A nanobody against a YdhG-like protein

The starting design is a nanobody whose three binding loops rest on a mostly helical face of a YdhG-like domain-containing protein from Actinomycetota. All structures and changes in binding described here are predictions, not measurements.

Target: MGVVDDALAELPEADRECLQHVIEIARQLVPEATEGMSYGMPALKLDGKPLLGVVAAAKHLSVFPFSPEVVEAVAGRLAGFSLSKGTIRFTAEHPIPDDVVEDVVRLRQAEIRK

Starting design: QVQLVETGGGLVQPGGSLRLSCTASGFTFIEYRMHWVRQAPGKGLEWLSSISYLGTTISYADSVKGRFTISRDNAKNTLYLQMNSLQPDDTAVYFCAREDLTLSGSYIDYWGQGTQVTVSS

Computed backbone of the complex, before any changes:
Amino acid sequence: MGVVDDALAELPEADRECLQHVIEIARQLVPEATEGMSYGMPALKLDGKPLLGVVAAAKHLSVFPFSPEVVEAVAGRLAGFSLSKGTIRFTAEHPIPDDVVEDVVRLRQAEIRK
Amino acid sequence: QVQLVETGGGLVQPGGSLRLSCTASGFTFIEYRMHWVRQAPGKGLEWLSSISYLGTTISYADSVKGRFTISRDNAKNTLYLQMNSLQPDDTAVYFCAREDLTLSGSYIDYWGQGTQVTVSS
């Protein structure tokens, strides 16, 4: 059990399942990713750099690809979501589409391996 | 070098079925969205279907929705197209195609050689 799995285990069921799904997508795409802490949040890491971080707040969930450029590249497919530089906010009731999660992970992976 | 090789084409009667395969080599298959595209005799290219990296999101053109099924097996580096209820208008060369995604957008960067499908009595 790593720090990501531990953080998710503490969440209400709906939030936990929602974030576990996002993390599972990332693990399937990047099976060599490890878990760790980055910028005070649990994250998957690749080659020592943060790949994808997750946060559960009181009223929303967030994923962090640690790249404003990655968020900008997918922003056009995220109408109805609250975005900031490096952050995609969502809820268990309005999750990020799977294909967008896949693209976020792939684009960030490509940044890391440049 | 990147290669996409389609197989499974042939002659089939109206109402019949075929399953096309596209074997990929020279690149990490799971890193790319994949597409099927066809070109009927004397016509332009017609996009048919796409499938995301893990197969979680699939799209179809209206002309084939309900009759064709795209799938992928990432362990075998193979893309599939199951074609049912084939009609003469489905006669074409069928290509698999690879989509590359960058921060500036996405585009098809490699195509297979194609496989001929002929639907005739």

Numbering is sequential along each chain and follows no antibody scheme. The binder's CDR1 forms salt bridges, from Glu31 to target Arg106 and from Arg33 to target Asp103. CDR2 covers target Ile25 and Leu29 and hydrogen-bonds to target Glu102, while CDR3 lays Leu101 and Leu103 against target Leu107. Each mutant is made from and compared with the working design, the best binder so far.

The first mutant carries Ile30Gly and Met34Asp in CDR1. Ile30 rests on target Leu29, and Met34 has no steady target contact. The pair is predicted to be harmful, and the starting design stays. Gly30 trades the packing for a backbone hydrogen bond to target Arg106, while binder Tyr53 loses its backbone bond to target Glu102 and binder Leu54 its packing there. Changes in CDR1 may thus unsettle the neighboring loop.

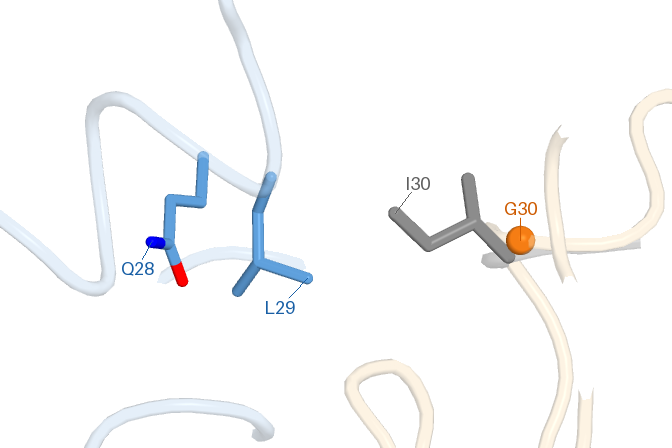
Ile30Gly near target Gln28 and Leu29, with the old side chain gray, the new one orange and target residues blue. Dashes in these pictures mark polar contacts in a single prediction; the discussion ignores those that don't recur across predictions.

Leu54Phe and Thr57Phe put rings into CDR2. Leu54 touches target Ile25, Gln28, Leu29 and Glu102, and Thr57 touches target Asp99. The mutant is predicted to be very damaging and is dropped. It cannot be placed reliably on the target, perhaps because the loop lacks room for both rings.

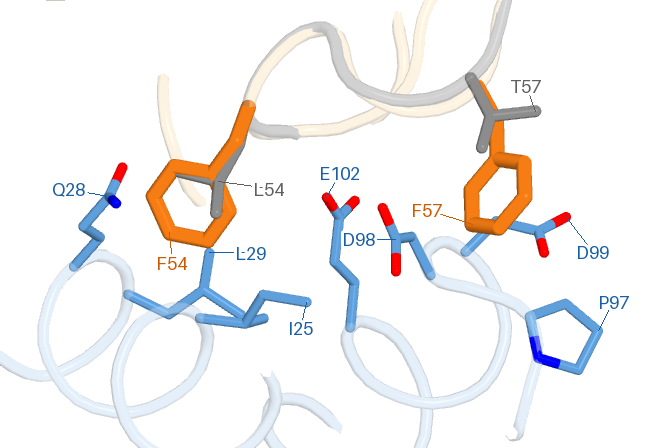
Leu54Phe and Thr57Phe, overlaid on the earlier pose, near target Ile25, Leu29 and Asp99.

Glu31Gly is paired with Thr57Phe. Glu31 meets target Arg106 through packing, a salt bridge and a backbone hydrogen bond, while Thr57 lies against target Asp99. Predicted to be harmful, the pair is not kept. Phe57 still touches Asp99, but Gly31 retains only the backbone bond, so the missing side chain beside Arg106 is a plausible cost.

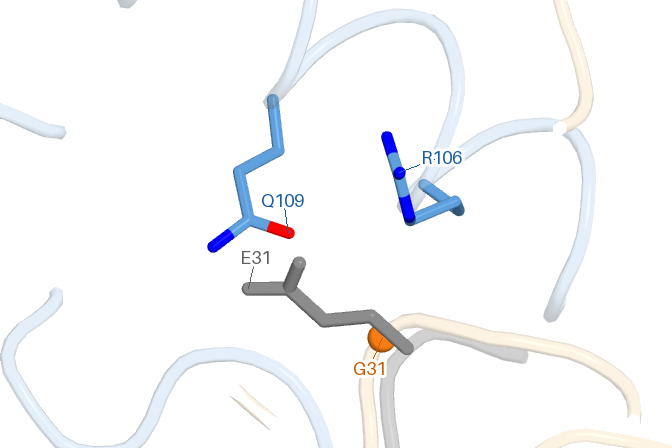
Glu31Gly beside target Arg106 and Gln109.

Tyr53Phe and Leu54Phe alter the middle of CDR2. Tyr53 sits among target Leu29, Glu102, Asp103 and Arg106, with a hydrogen bond to Asp103 and a backbone bond to Glu102. Binder Leu54 covers the adjoining patch around target Ile25. The combination is predicted to be severely harmful and is discarded. No dependable pose emerges, so contacts cannot apportion the blame.

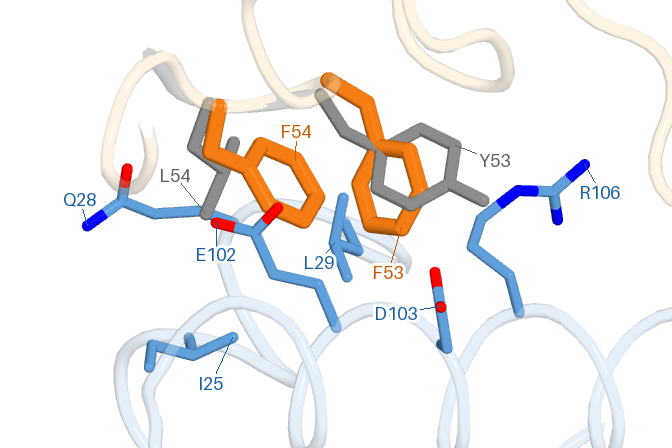
Tyr53Phe and Leu54Phe, overlaid on the earlier pose, near target Leu29, Glu102 and Asp103.

Arg33Asn comes with Leu103Phe. Binder Arg33 pairs with target Asp103, though close to the like charge of target Arg77, and binder Leu103 touches target Glu69, Val70 and Leu107. This mutant is predicted to be highly damaging and is set aside. Its placement is uncertain. Losing the salt bridge may outweigh any relief from repulsion, or the ring may fit poorly.

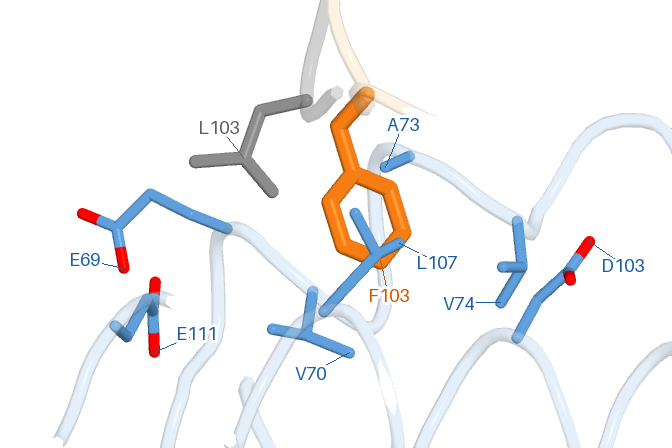
Leu103Phe, overlaid on the earlier pose, near target Glu69, Val70 and Leu107.

Glu31Asp, Arg33Phe, Ser52Leu and Thr57Val replace residues that meet target Arg106, Asp103, Glu102 and Asp99, respectively. Together they are predicted to be very harmful, and none is retained. The model finds no convincing complex, possibly because nonpolar groups now face carboxylates that had a salt bridge from binder Arg33 and a hydrogen bond from binder Ser52.

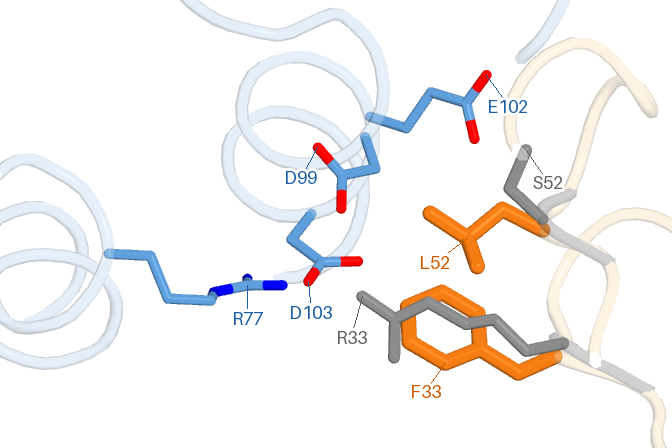
Arg33Phe and Ser52Leu, overlaid on the earlier pose, near target Arg77, Glu102 and Asp103.

Ser52Thr and Tyr53Pro change the serine bonded to target Glu102 and the ring that reaches from target Leu29 to Arg106. The pair is predicted to be severely damaging, leaving the working design unchanged. No reliable pose results. Proline both removes the broad aromatic surface and constrains the backbone, which could distort CDR2.

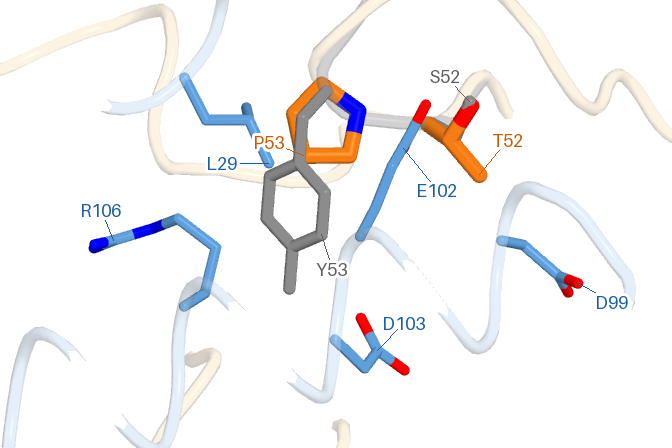
Ser52Thr and Tyr53Pro, overlaid on the earlier pose, near target Leu29, Glu102 and Arg106.

Ile30Leu and Leu103Glu act on separate patches, Ile30 touching target Leu29 and Leu103 touching target Glu69, Val70 and Leu107. The mutant, predicted to be highly harmful, is dropped. Its contacts are unresolved, but a carboxylate would probably suit neither the nonpolar Val70 and Leu107 nor the acidic Glu69.

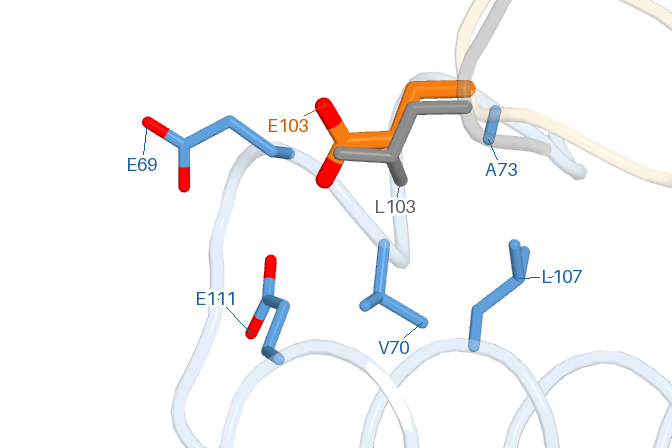
Leu103Glu near target Glu69, Val70 and Leu107.

Tyr53Phe is combined with Tyr107Arg. The first removes the hydroxyl that bonds to target Asp103, and the second changes a CDR3 residue with no steady target contact. The pair is predicted to be helpful and enters the working design. Phe53 keeps the ring's packing and the backbone bond to target Glu102. That glutamate gains a backbone bond with binder Leu54 and packing from binder Thr56, and binder Leu103 reaches target Glu111. CDR2 may settle better without the hydroxyl, although Arg107 could also help by adding positive charge against an acidic target.

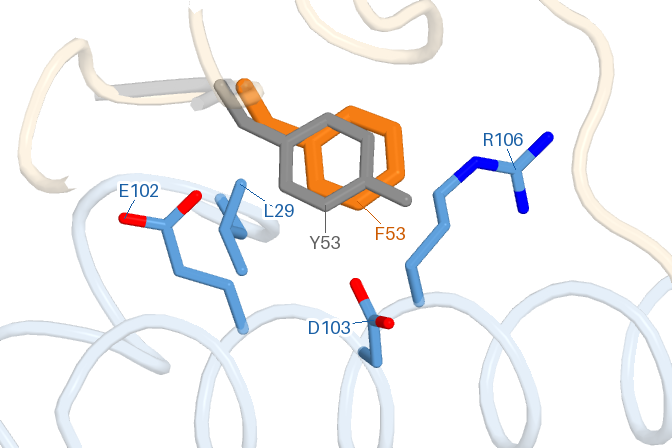
Tyr53Phe among target Leu29, Glu102, Asp103 and Arg106.

Ile30Phe, Glu31Arg, Ser52Gly and Leu54His follow. Ile30 and Leu54 share target Leu29, Glu31 pairs with target Arg106, and Ser52 bonds to target Glu102. The set is predicted to be very damaging and is not adopted. Without a trustworthy pose, repulsion between the new arginine and Arg106 is only one of several candidate causes.

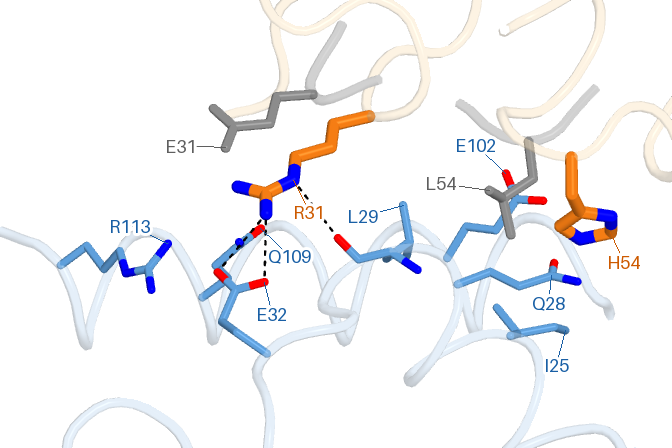
Leu54His and Glu31Arg near target Ile25, Leu29, Glu102 and Gln109.

Glu31Gln and Thr57Val remove the charge facing target Arg106 and the hydroxyl beside target Asp99. These replacements are predicted to be strongly harmful, so the working design stands. Gln31 keeps its packing and backbone bond without the salt bridge, and Val57 still touches Asp99. Elsewhere, binder Thr56 stops packing against target Glu102, and binder Leu103 leaves target Glu69 and Val70. The binder may have shifted, but the contacts do not clearly explain so large an effect.

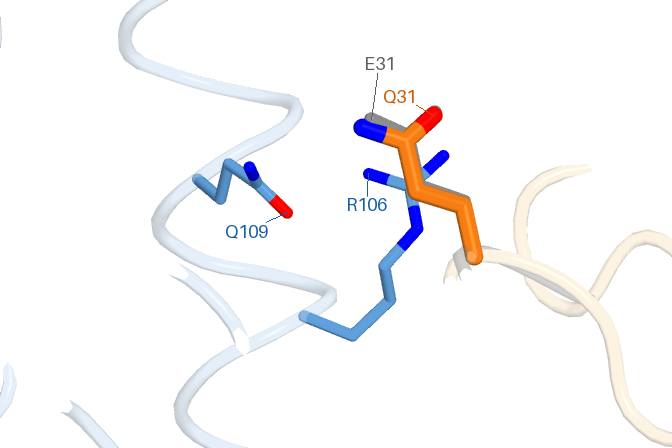
Glu31Gln beside target Arg106 and Gln109.

Glu31Gly and Phe53Tyr delete the side chain paired with target Arg106 and return a hydroxyl to the ring against target Asp103. The mutant is predicted to be damaging and is passed over. Gly31 only grazes Arg106. Tyr53 regains its bond to Asp103, yet the contacts with target Glu102 and Glu111 that arrived alongside Phe53 disappear, suggesting that this bond comes at the expense of fit elsewhere.

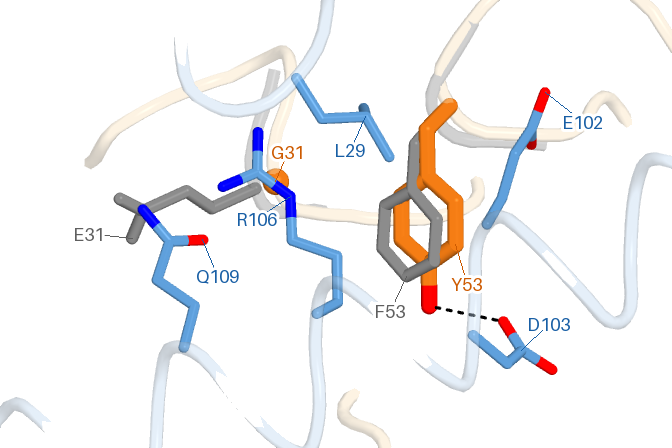
Phe53Tyr and Glu31Gly near target Glu102, Asp103 and Arg106.

Gly55Val in CDR2 joins Leu101Asp, Thr102Ala and Leu103Gly in CDR3. Gly55 brushes target Glu102 and Thr102 brushes target Leu107, while the two leucines together cover target Glu69, Val70, Asp103, Leu107 and Glu111. This mutant is predicted to be severely harmful and is discarded. No clear binding mode remains, plausibly because CDR3 loses its nonpolar contacts and brings an acid toward target Asp103.

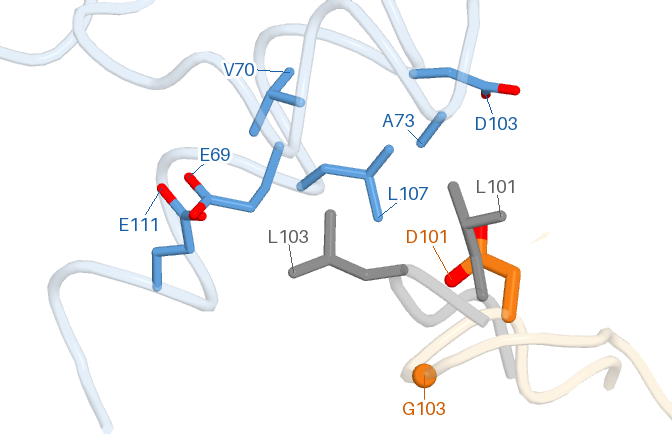
Leu103Gly and Leu101Asp, overlaid on the earlier pose, near target Val70, Asp103 and Leu107.

Ile30Phe, Phe53Tyr, Leu54Phe and Thr56Asn are made together. The first three positions touch target Leu29, and Thr56 meets target Asp98 and Glu102. The result is predicted to be harmful and is not carried forward. Phe30 hardly reaches Leu29, Tyr53 leaves it while bonding to target Asp103, and Phe54 holds only target Gln28 and Leu29. Asn56 hydrogen-bonds to target Gln28 and Glu102, and binder Leu103 loses target Glu111. The larger side chains seem to fit this patch less closely.

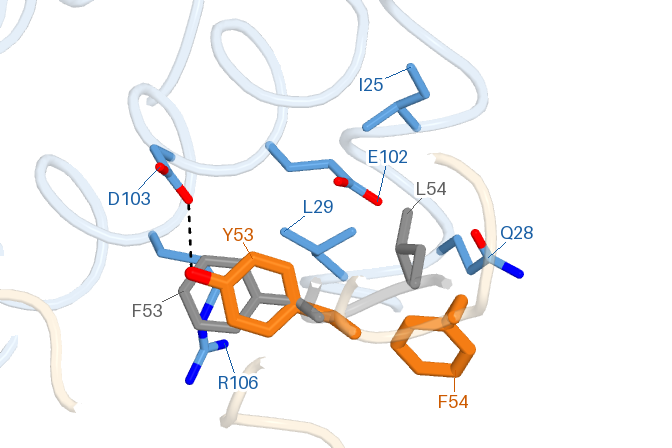
Phe53Tyr and Leu54Phe near target Gln28, Leu29, Glu102 and Asp103.

Leu54Asn and Thr102Leu replace the leucine over target Ile25 and Leu29 and the threonine at the edge of target Leu107. Predicted to be highly damaging, both are dropped. The pose is in doubt, but a polar amide is probably a poor cover for the nonpolar surface beneath binder position 54.

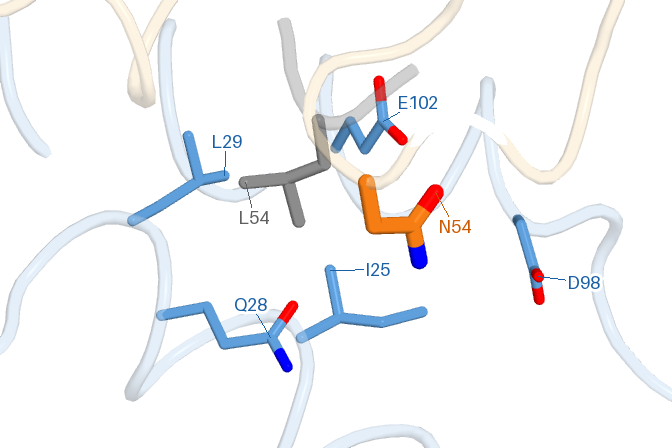
Leu54Asn near target Ile25, Gln28 and Leu29.

Glu31Gln returns with Leu54Val, neutralizing the partner of target Arg106 and shortening the side chain on target Ile25, Gln28, Leu29 and Glu102. The mutant is predicted to be advantageous and becomes the working design. Gln31 loses only the salt bridge, and Val54 only the contact with Ile25. Binder Thr56 takes over Ile25 and gains a backbone bond to Glu102, and binder Leu101 reaches Arg106, although binder Leu103 leaves target Glu69, Val70 and Leu107. The smaller valine may let CDR2 sit closer. Given the earlier result with Thr57Val, how a Gln31 mutant fares appears to depend on its other replacements.

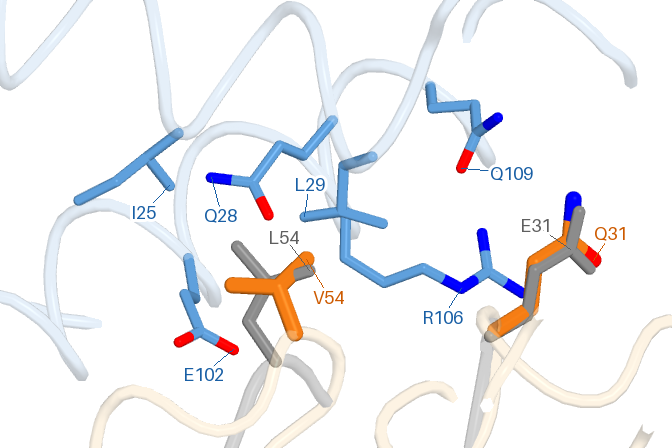
Leu54Val and Glu31Gln near target Ile25, Leu29, Glu102 and Arg106.

Thr56Asn and Thr57Val accompany Asp100His and Ile108His. Thr56 touches target Ile25, Asp98 and Glu102, Thr57 touches target Asp99, and the two CDR3 residues have no lasting target contact. The set is predicted to be helpful, and all four replacements are kept. Asn56 gives up Ile25 and Glu102 but hydrogen-bonds to Asp98, while Val57 spans Asp98 and Asp99. Binder Leu103 regains target Glu69, Val70 and Leu107 as binder Leu101 releases target Arg106. The gain may come from these contacts or from removing an acid near an acidic surface, and no replacement can be credited alone.

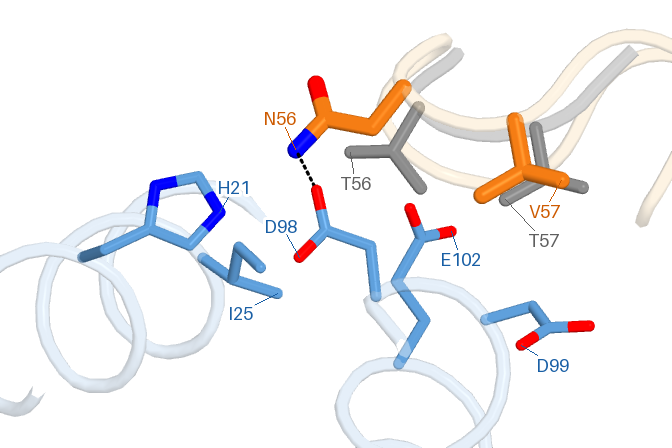
Thr56Asn and Thr57Val near target Asp98, Asp99 and Glu102.

Leu101Ile and Leu103Lys revisit CDR3, where Leu101 lies on target Asp103 and Leu107, and Leu103 on target Glu69, Val70 and Leu107. The pair is predicted to be very harmful and is set aside. The binder has no well-defined placement. Lysine may lose more on nonpolar surface than it gains from nearby acids, and isoleucine's branching may also interfere.

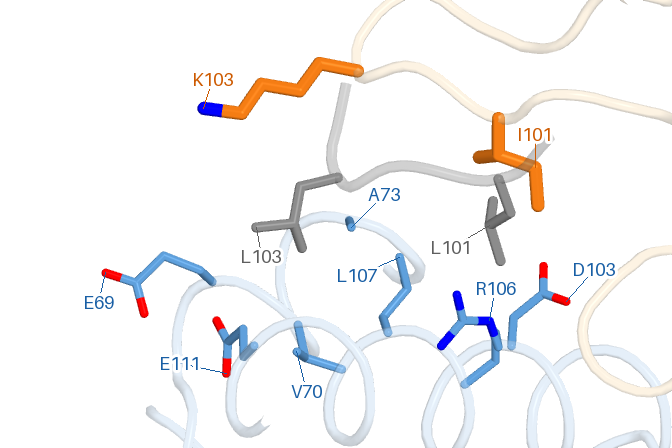
Leu103Lys and Leu101Ile, overlaid on the earlier pose, near target Glu69, Val70 and Leu107.

Ile30Leu, Gln31Gly, Arg33Pro and Val54Leu span CDR1 and CDR2. Ile30 and Val54 touch target Leu29, Gln31 hydrogen-bonds to target Arg106, and Arg33 pairs with target Asp103. This combination is predicted to be severely damaging and is not kept. No credible pose is found, perhaps because glycine and proline remove polar contacts while reshaping CDR1.

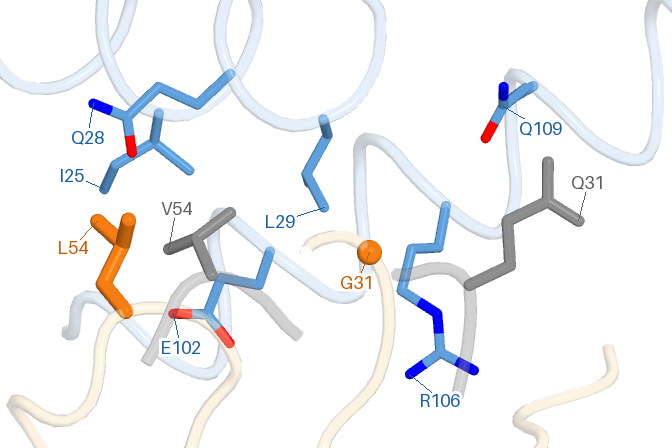
Val54Leu and Gln31Gly near target Leu29, Glu102 and Arg106.

The best design overall carries Glu31Gln, Tyr53Phe, Leu54Val, Thr56Asn, Thr57Val, Asp100His, Tyr107Arg and Ile108His. It is predicted to bind far better than the start, and its interface is modelled with confidence.

Final design: QVQLVETGGGLVQPGGSLRLSCTASGFTFIQYRMHWVRQAPGKGLEWLSSISFVGNVISYADSVKGRFTISRDNAKNTLYLQMNSLQPDDTAVYFCAREHLTLSGSRHDYWGQGTQVTVSS

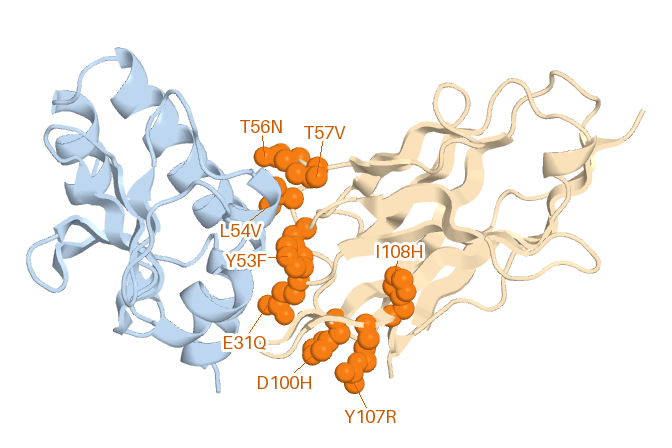
The final complex, with the target pale blue, the binder pale orange and side chains that differ from the start as orange spheres.

Against this target, the predictions favor compact nonpolar packing bordered by polar partners for the charged residues. Binder Ile30, Phe53 and Val54 gather around target Leu29, with the ring also covering target Glu102, Asp103 and Arg106. Leucines at binder positions 101 and 103 cover target Leu107 and its surroundings. At the borders, the favored binder offers Gln31 to target Arg106, where packing and hydrogen bonds can serve without a salt bridge, Arg33 to target Asp103, Ser52 to target Glu102, and Asn56 and Val57 to the target's Asp98–Asp99 patch.

Because every mutant combines replacements, the cautions are inferences. The predictions disfavor glycine at binder position 31, aromatic or polar residues at 54, proline at 33 or 53, loss of Ile30, Arg33 or Ser52, and changes in the charge or shape of the two CDR3 leucines.